The target is a HEAT repeat-containing protein from Bacteroidota.

Target sequence: MIVEANKIKAELAKVGINIEDIYDLVNTDKPYPTAIPVLLNLLKQGIEHSGIKEGVIRALAVKEGIGLASPVLIDEYYKTPKDKMLLRWAIGNAIYMTITSSDTENVLQIVENKENGMSRQMFVLALSKVKSEEVENVLIKLLDDDEVAAHAIEALGKMKSQKSKEKIFRLLDHPKDLIRKEAKKAIKNF

Starting binder: MRKERFEQKIFFLKQLLKALITIEENGDDDDDAVDDIYKEIFKEELEKSAKELIKNLADDDDFIDV

The predicted pose of the binder on its target:
Amino acid sequence: MIVEANKIKAELAKVGINIEDIYDLVNTDKPYPTAIPVLLNLLKQGIEHSGIKEGVIRALAVKEGIGLASPVLIDEYYKTPKDKMLLRWAIGNAIYMTITSSDTENVLQIVENKENGMSRQMFVLALSKVKSEEVENVLIKLLDDDEVAAHAIEALGKMKSQKSKEKIFRLLDHPKDLIRKEAKKAIKNF
Amino acid sequence: MRKERFEQKIFFLKQLLKALITIEENGDDDDDAVDDIYKEIFKEELEKSAKELIKNLADDDDFIDV
Repeated sequence: MIVEANKIKAELAKVGINIEDIYDLVNTDKPYPTAIPVLLNLLKQGIEHSGIKEGVIRALAVKEGIGLASPVLIDEYYKTPKDKMLLRWAIGNAIYMTITSSDTENVLQIVENKENGMSRQMFVLALSKVKSEEVENVLIKLLDDDEVAAHAIEALGKMKSQKSKEKIFRLLDHPKDLIRKEAKKAIKNF
Repeated sequence: MRKERFEQKIFFLKQLLKALITIEENGDDDDDAVDDIYKEIFKEELEKSAKELIKNLADDDDFIDV
């Protein structure tokens, strides 16, 4: 852990970014566009300590990563064991910030595979940013998937999906409180 | 930029809370996932963001309430 933390500090220092801890980037108000390629390269090389890796992934969850970070993040997702659920979920959170239309097929493969479980939640929400009929149809199908239904409702609401409107109205009577809440919010966006 | 980063932290917290509620409502007994989510929610950086939100409740910002 100390060796990996020092490596990250040294590589960032080469581009003029001086930190004591990776979470200094997560917590800063200042943009760090020159750090993004450095962090991506470090992630590609491999980070062993889960806490440090999570910090790097969270630092990459910024608009300056759009068009750059997603392929590296998706590759890391497949490399990350399923029992590291929160780390896999955090990758989806970063994809939500960095996704472009070129990522659509890869993200659809992740969300449609039920074995990926709850780690799919933020990938599902990210699909709201790449709007297509195929994406809309998959999101509607995911309304029946208990692990991601709330995120599918939120995504369809953000897309103002008229195709999903009747099905989401029926979810106002759903037995689960979170589903009813999300359906109510989505209807306000229609 | 300062407001944007604060909003990102609040959004992240909200999505973690939705993950936790999903586990509870689905009757999942994955204690490790629950523990990991709680640890993430109560990291110092998120705790500071929540305290800042409470301090500024007079504004019409998004709720953390789920």

All structures here are predicted, and every change in binding is a model's assessment of them, not a measurement.

What does F12Q+T22R do to the starting binder? Predicted binding is much weaker, and the mutant cannot be placed reliably. Originally, F12 rests against target R58, W89 and N93, and T22 against target M118 and E147. Glutamine gives up an aromatic face and arginine brings bulk and charge, so either could be responsible.

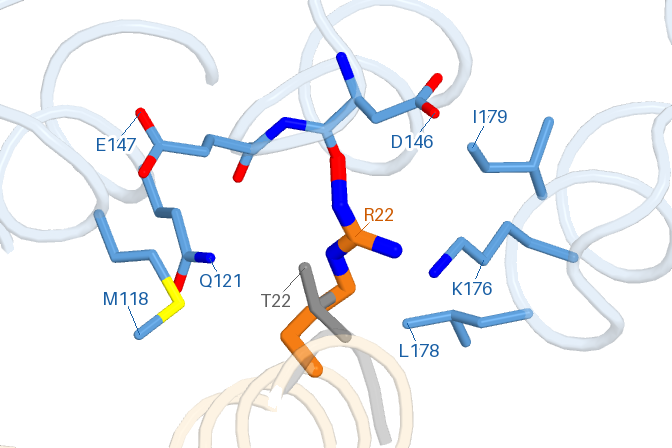
T22R near target M118 and E147, with the old side chain gray, the new one orange and target residues blue. Each close-up shows one of several predicted models, with close polar atoms joined by dashes; a bond that most other predictions lack is treated as absent in the text.

How does F12Y+K48F compare with the start? Computed binding goes up, making this mutant the template. Y12 keeps the ring against target R58, W89 and N93, while binder E47 gains a hydrogen bond to target N27. Loop position 48 has no lasting target contact before or after. Tyrosine's hydroxyl may suit its partly polar surroundings, but neither swap is tested alone.

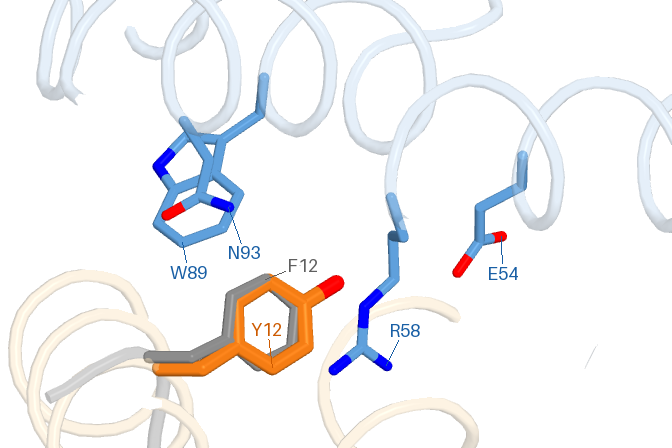
F12Y beside target R58, W89 and N93.

What happens with R5S+Q15W? The pair is predicted to be very harmful, leaving no trustworthy pose. In the template, R5 hydrogen-bonds to target Y32 and the backbone of L25, V26 and T28. Binder Q15 lies against target W89 and M122 and hydrogen-bonds to H151. Serine is probably too short to replace arginine, and tryptophan may crowd its site.

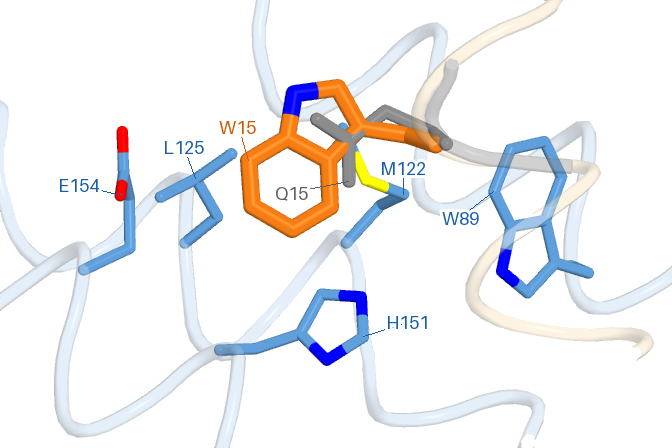
Q15W among target W89, M122 and H151.

Does R2E+E4R matter? Predicted binding is about the same, so the template stays. Binder position 2 gives up its salt bridge to target D29, while position 4 trades a glancing contact with target K63 for a salt bridge to E64. These changes may offset each other, although the binder's Q15 also loses its bond to target H151.

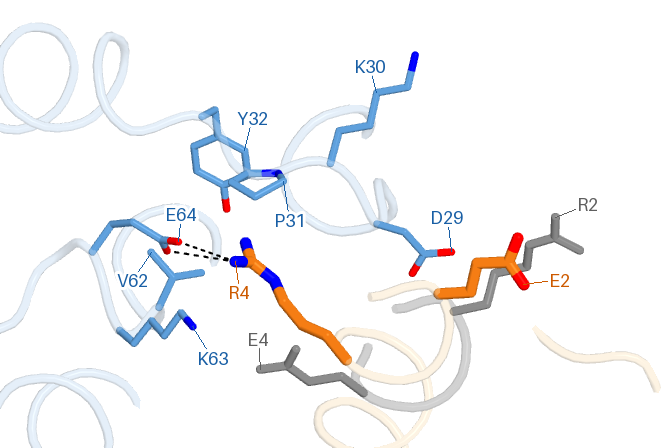
R2E+E4R near target D29, K63 and E64.

Where does Q8A+E40K lead? This mutant is less likely to bind, by the model. Binder Q8 only grazes target M97, and alanine loses that contact. Binder E40 pairs with target R58 despite nearby E54, whereas K40 pairs with E54, and binder K43 loses its own bridge there. The lysines may be competing for the same partner.

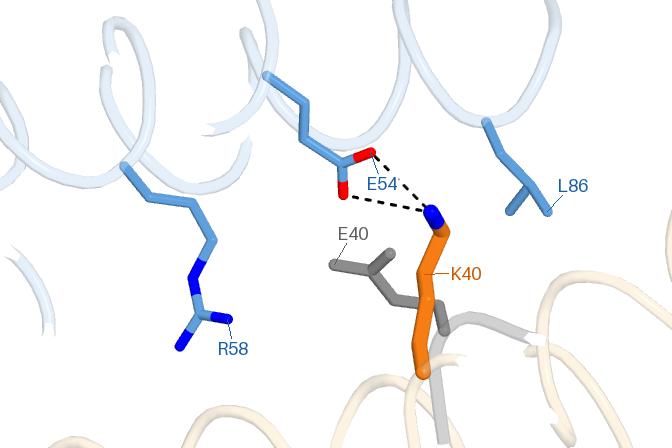
E40K beside target E54, R58 and L86.

What about R2S+R5K? Predicted binding is stronger, and these swaps are carried into the template. S2 replaces the salt bridge to target D29 with side-chain and backbone hydrogen bonds. K5 still bonds to the backbone of target V26 and T28, though no longer to L25 or Y32. Slimmer side chains may sit more comfortably against this stretch, but the credit cannot be divided.

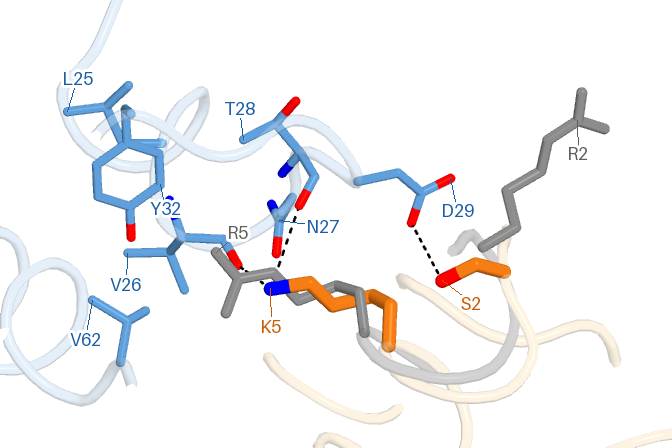
R2S+R5K along target V26, T28 and D29.

How does the binder take A33P+I54A? The pair is predicted to be harmless but no help, and is not kept. Binder A33 merely brushes target M85, a contact proline loses, and position 54 has no steady partner either way. Binder Y38, I41 and F42 take over from D36 and I37 against target M85 and L86, suggesting an adaptable greasy patch.

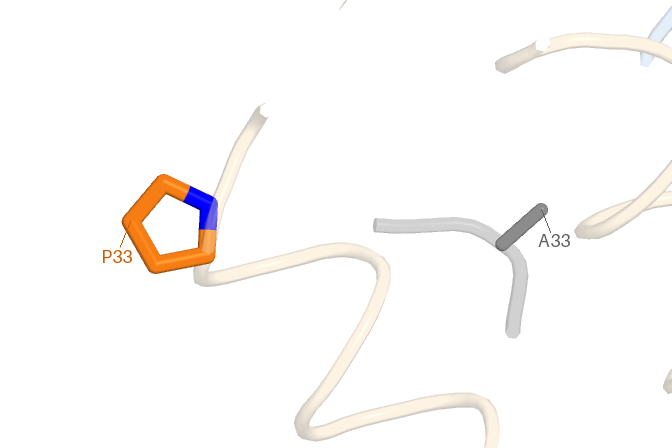
A33P, with the old binder laid onto the new pose and no target residue close enough to draw.

What follows from K5R+E25K? Computed binding drops sharply. Arginine keeps the bond to target T28's backbone but loses V26. K25 stays against target K176 and loses the glutamate's bond to the D177 backbone. Since earlier templates accommodate R5, suspicion leans toward placing a positive charge beside K176, even with acidic D177 nearby.

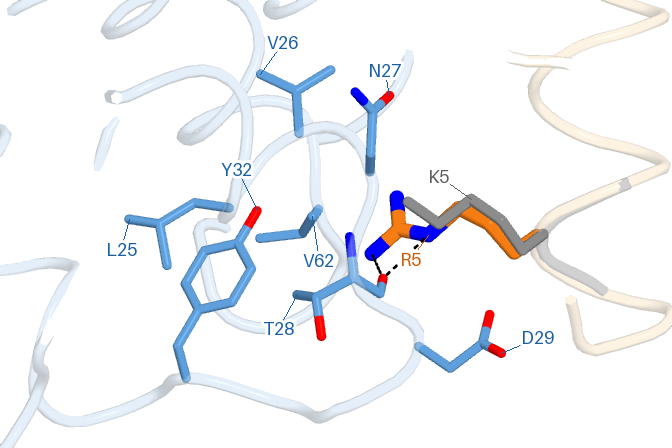
K5R near target V26 and T28.

What is the effect of F11V+K18H? Predicted binding hardly moves, and the template stands. Binder F11 covers target Y96, M122 and L125, whereas valine only skims Y96. H18 stays against target L178 but gives up lysine's salt bridges to E154 and E182. Binder K14 now pairs with E154, which may compensate, though the contacts do not explain why losing the ring costs so little.

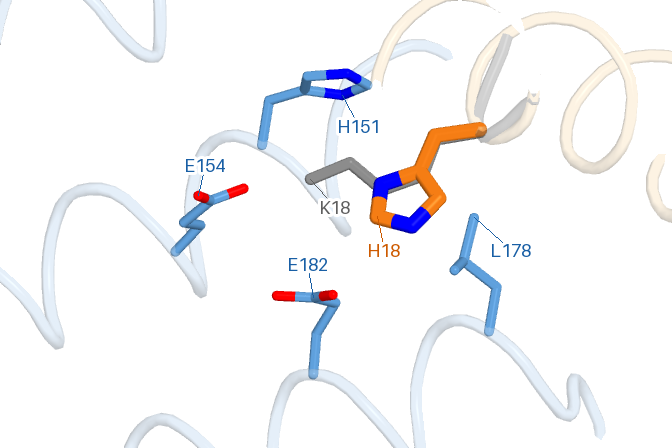
K18H near target E154, L178 and E182.

How does K5N+K43P fare? It is predicted to destabilize the complex severely. N5 keeps a bond to target T28's backbone and exchanges V26 for D29, while binder S2 loses its side-chain bond to D29. P43 abandons lysine's hydrogen bond to target Y23 and salt bridge to E54. Proline lacks a backbone NH and may also distort the binder's second helix.

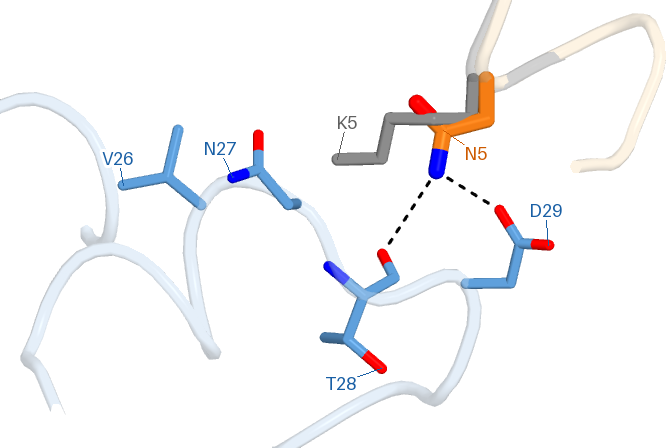
K5N beside target V26, T28 and D29.

What does E25D+K43R change? Computed binding stays roughly level, so neither swap is adopted. D25 remains against target K176 without bonding to the D177 backbone. R43 still leans on target Y23 but loses the hydrogen bond there and the bridge to E54. With both charges preserved, those particular bonds appear dispensable.

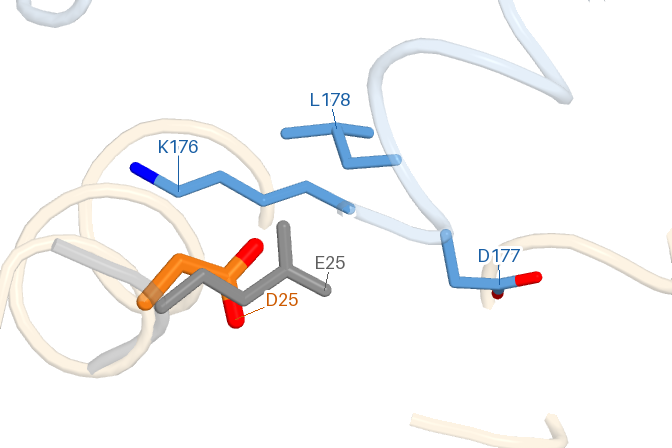
E25D near target K176 and D177.

What comes of Y12F+N26M? Predicted binding is weaker. F12 touches the same target residues as tyrosine: R58, W89 and N93. M26 rests against target D146 and E147, giving up asparagine's hydrogen bonds to K176 and the D146 backbone. A greasy side chain probably suits this charged edge poorly, and removing the tyrosine hydroxyl may contribute.

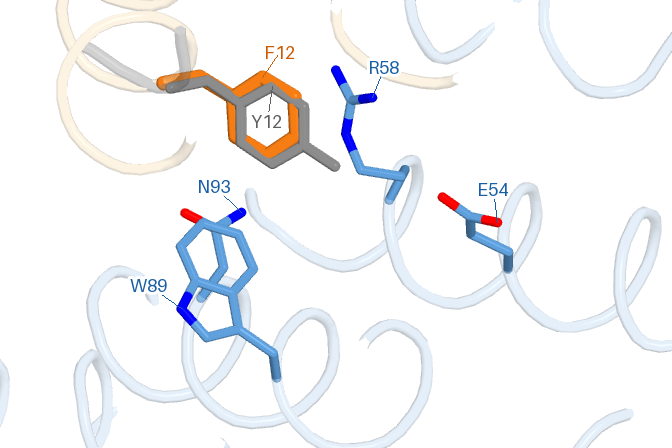
Y12F beside target R58, W89 and N93.

How does the complex respond to Q15R+E40W? The mutant is far less likely to bind, by the model. R15 stays against target W89 and M122 but exchanges the H151 hydrogen bond for a salt bridge to E154. W40 contacts target E54, L86 and A90 and forfeits the bridge to R58. Binder F11 and K43 also lose contacts, so the added bulk may disturb how the helices sit.

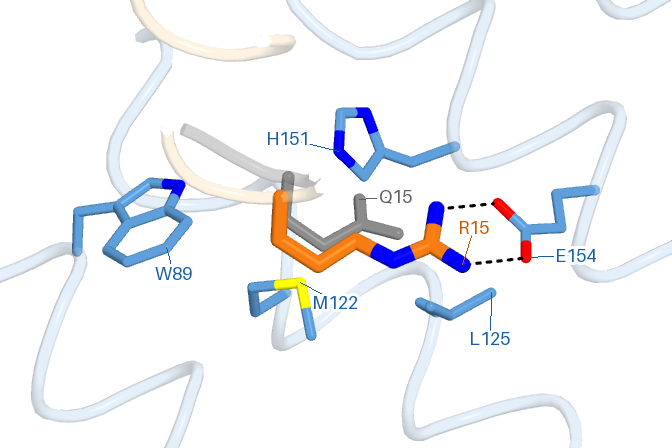
Q15R among target W89, M122, H151 and E154.

What does the model make of K5H+Y12S? Computed binding falls steeply, and no dependable pose emerges. Histidine may not reach the backbone of target V26 and T28 as lysine does, and serine cannot cover target R58, W89 and N93. The result echoes the mutant carrying F12Q, which also lacks this ring.

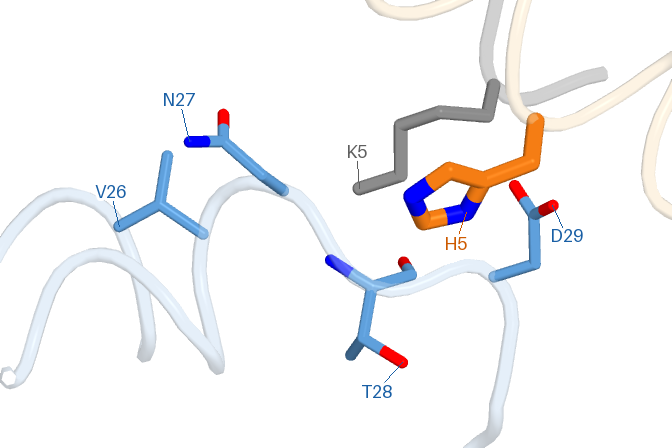
K5H near target V26 and T28, with the mutant laid onto the earlier design's pose.

Does I21A+F63L make a difference? Predicted binding is essentially unchanged, and the template is retained. A21 still meets target L178, and binder E25 now touches it too. Binder F63 has only a faint contact with target K181, which leucine loses. Neither large side chain seems essential.

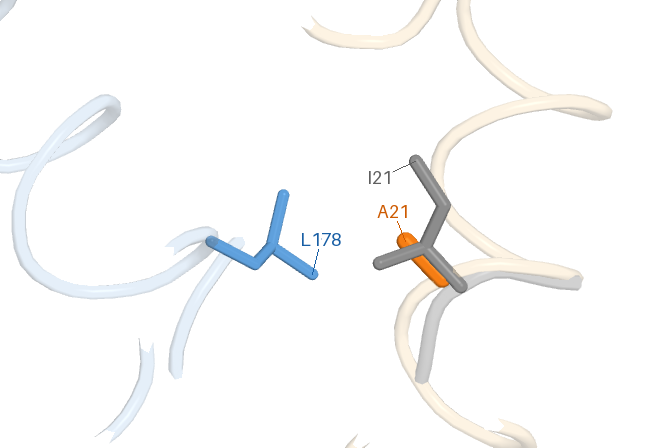
I21A beside target L178.

The best design carries R2S+R5K+F12Y+K48F, and its predicted binding is much stronger than the starting binder's, with a confidently modelled interface.

Final binder: MSKEKFEQKIFYLKQLLKALITIEENGDDDDDAVDDIYKEIFKEELEFSAKELIKNLADDDDFIDV

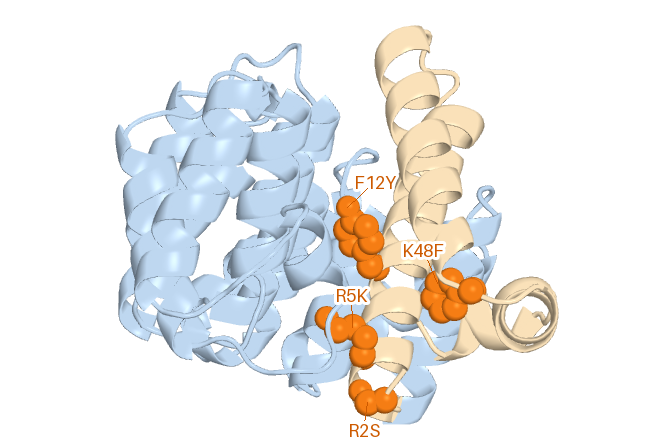
The final complex, with the target pale blue, the binder pale orange and side chains that differ from the start as orange spheres.

Because every mutant pairs swaps, preferences at single positions remain inferences. The predictions favor an aromatic ring at binder position 12, possibly tyrosine above phenylalanine, against target R58, W89 and N93, with glutamine at 15 between W89, M122 and H151. They favor a long basic side chain at 5 reaching the target backbone at V26 and T28, best as lysine alongside serine at 2. Farther along the first helix, they favor threonine at 22, an acid at 25 near target K176 and asparagine at 26. On the second helix, they favor glutamate at 40 facing target R58 and a basic residue at 43 against Y23. Binder positions 4, 11, 18, 21, 33, 54 and 63 appear more forgiving. The changes to avoid, by these predictions, are losing the ring at 12, shortening 5, enlarging 15, 22 or 40, reversing the charge at 25 or 40, making 26 greasy and putting proline at 43.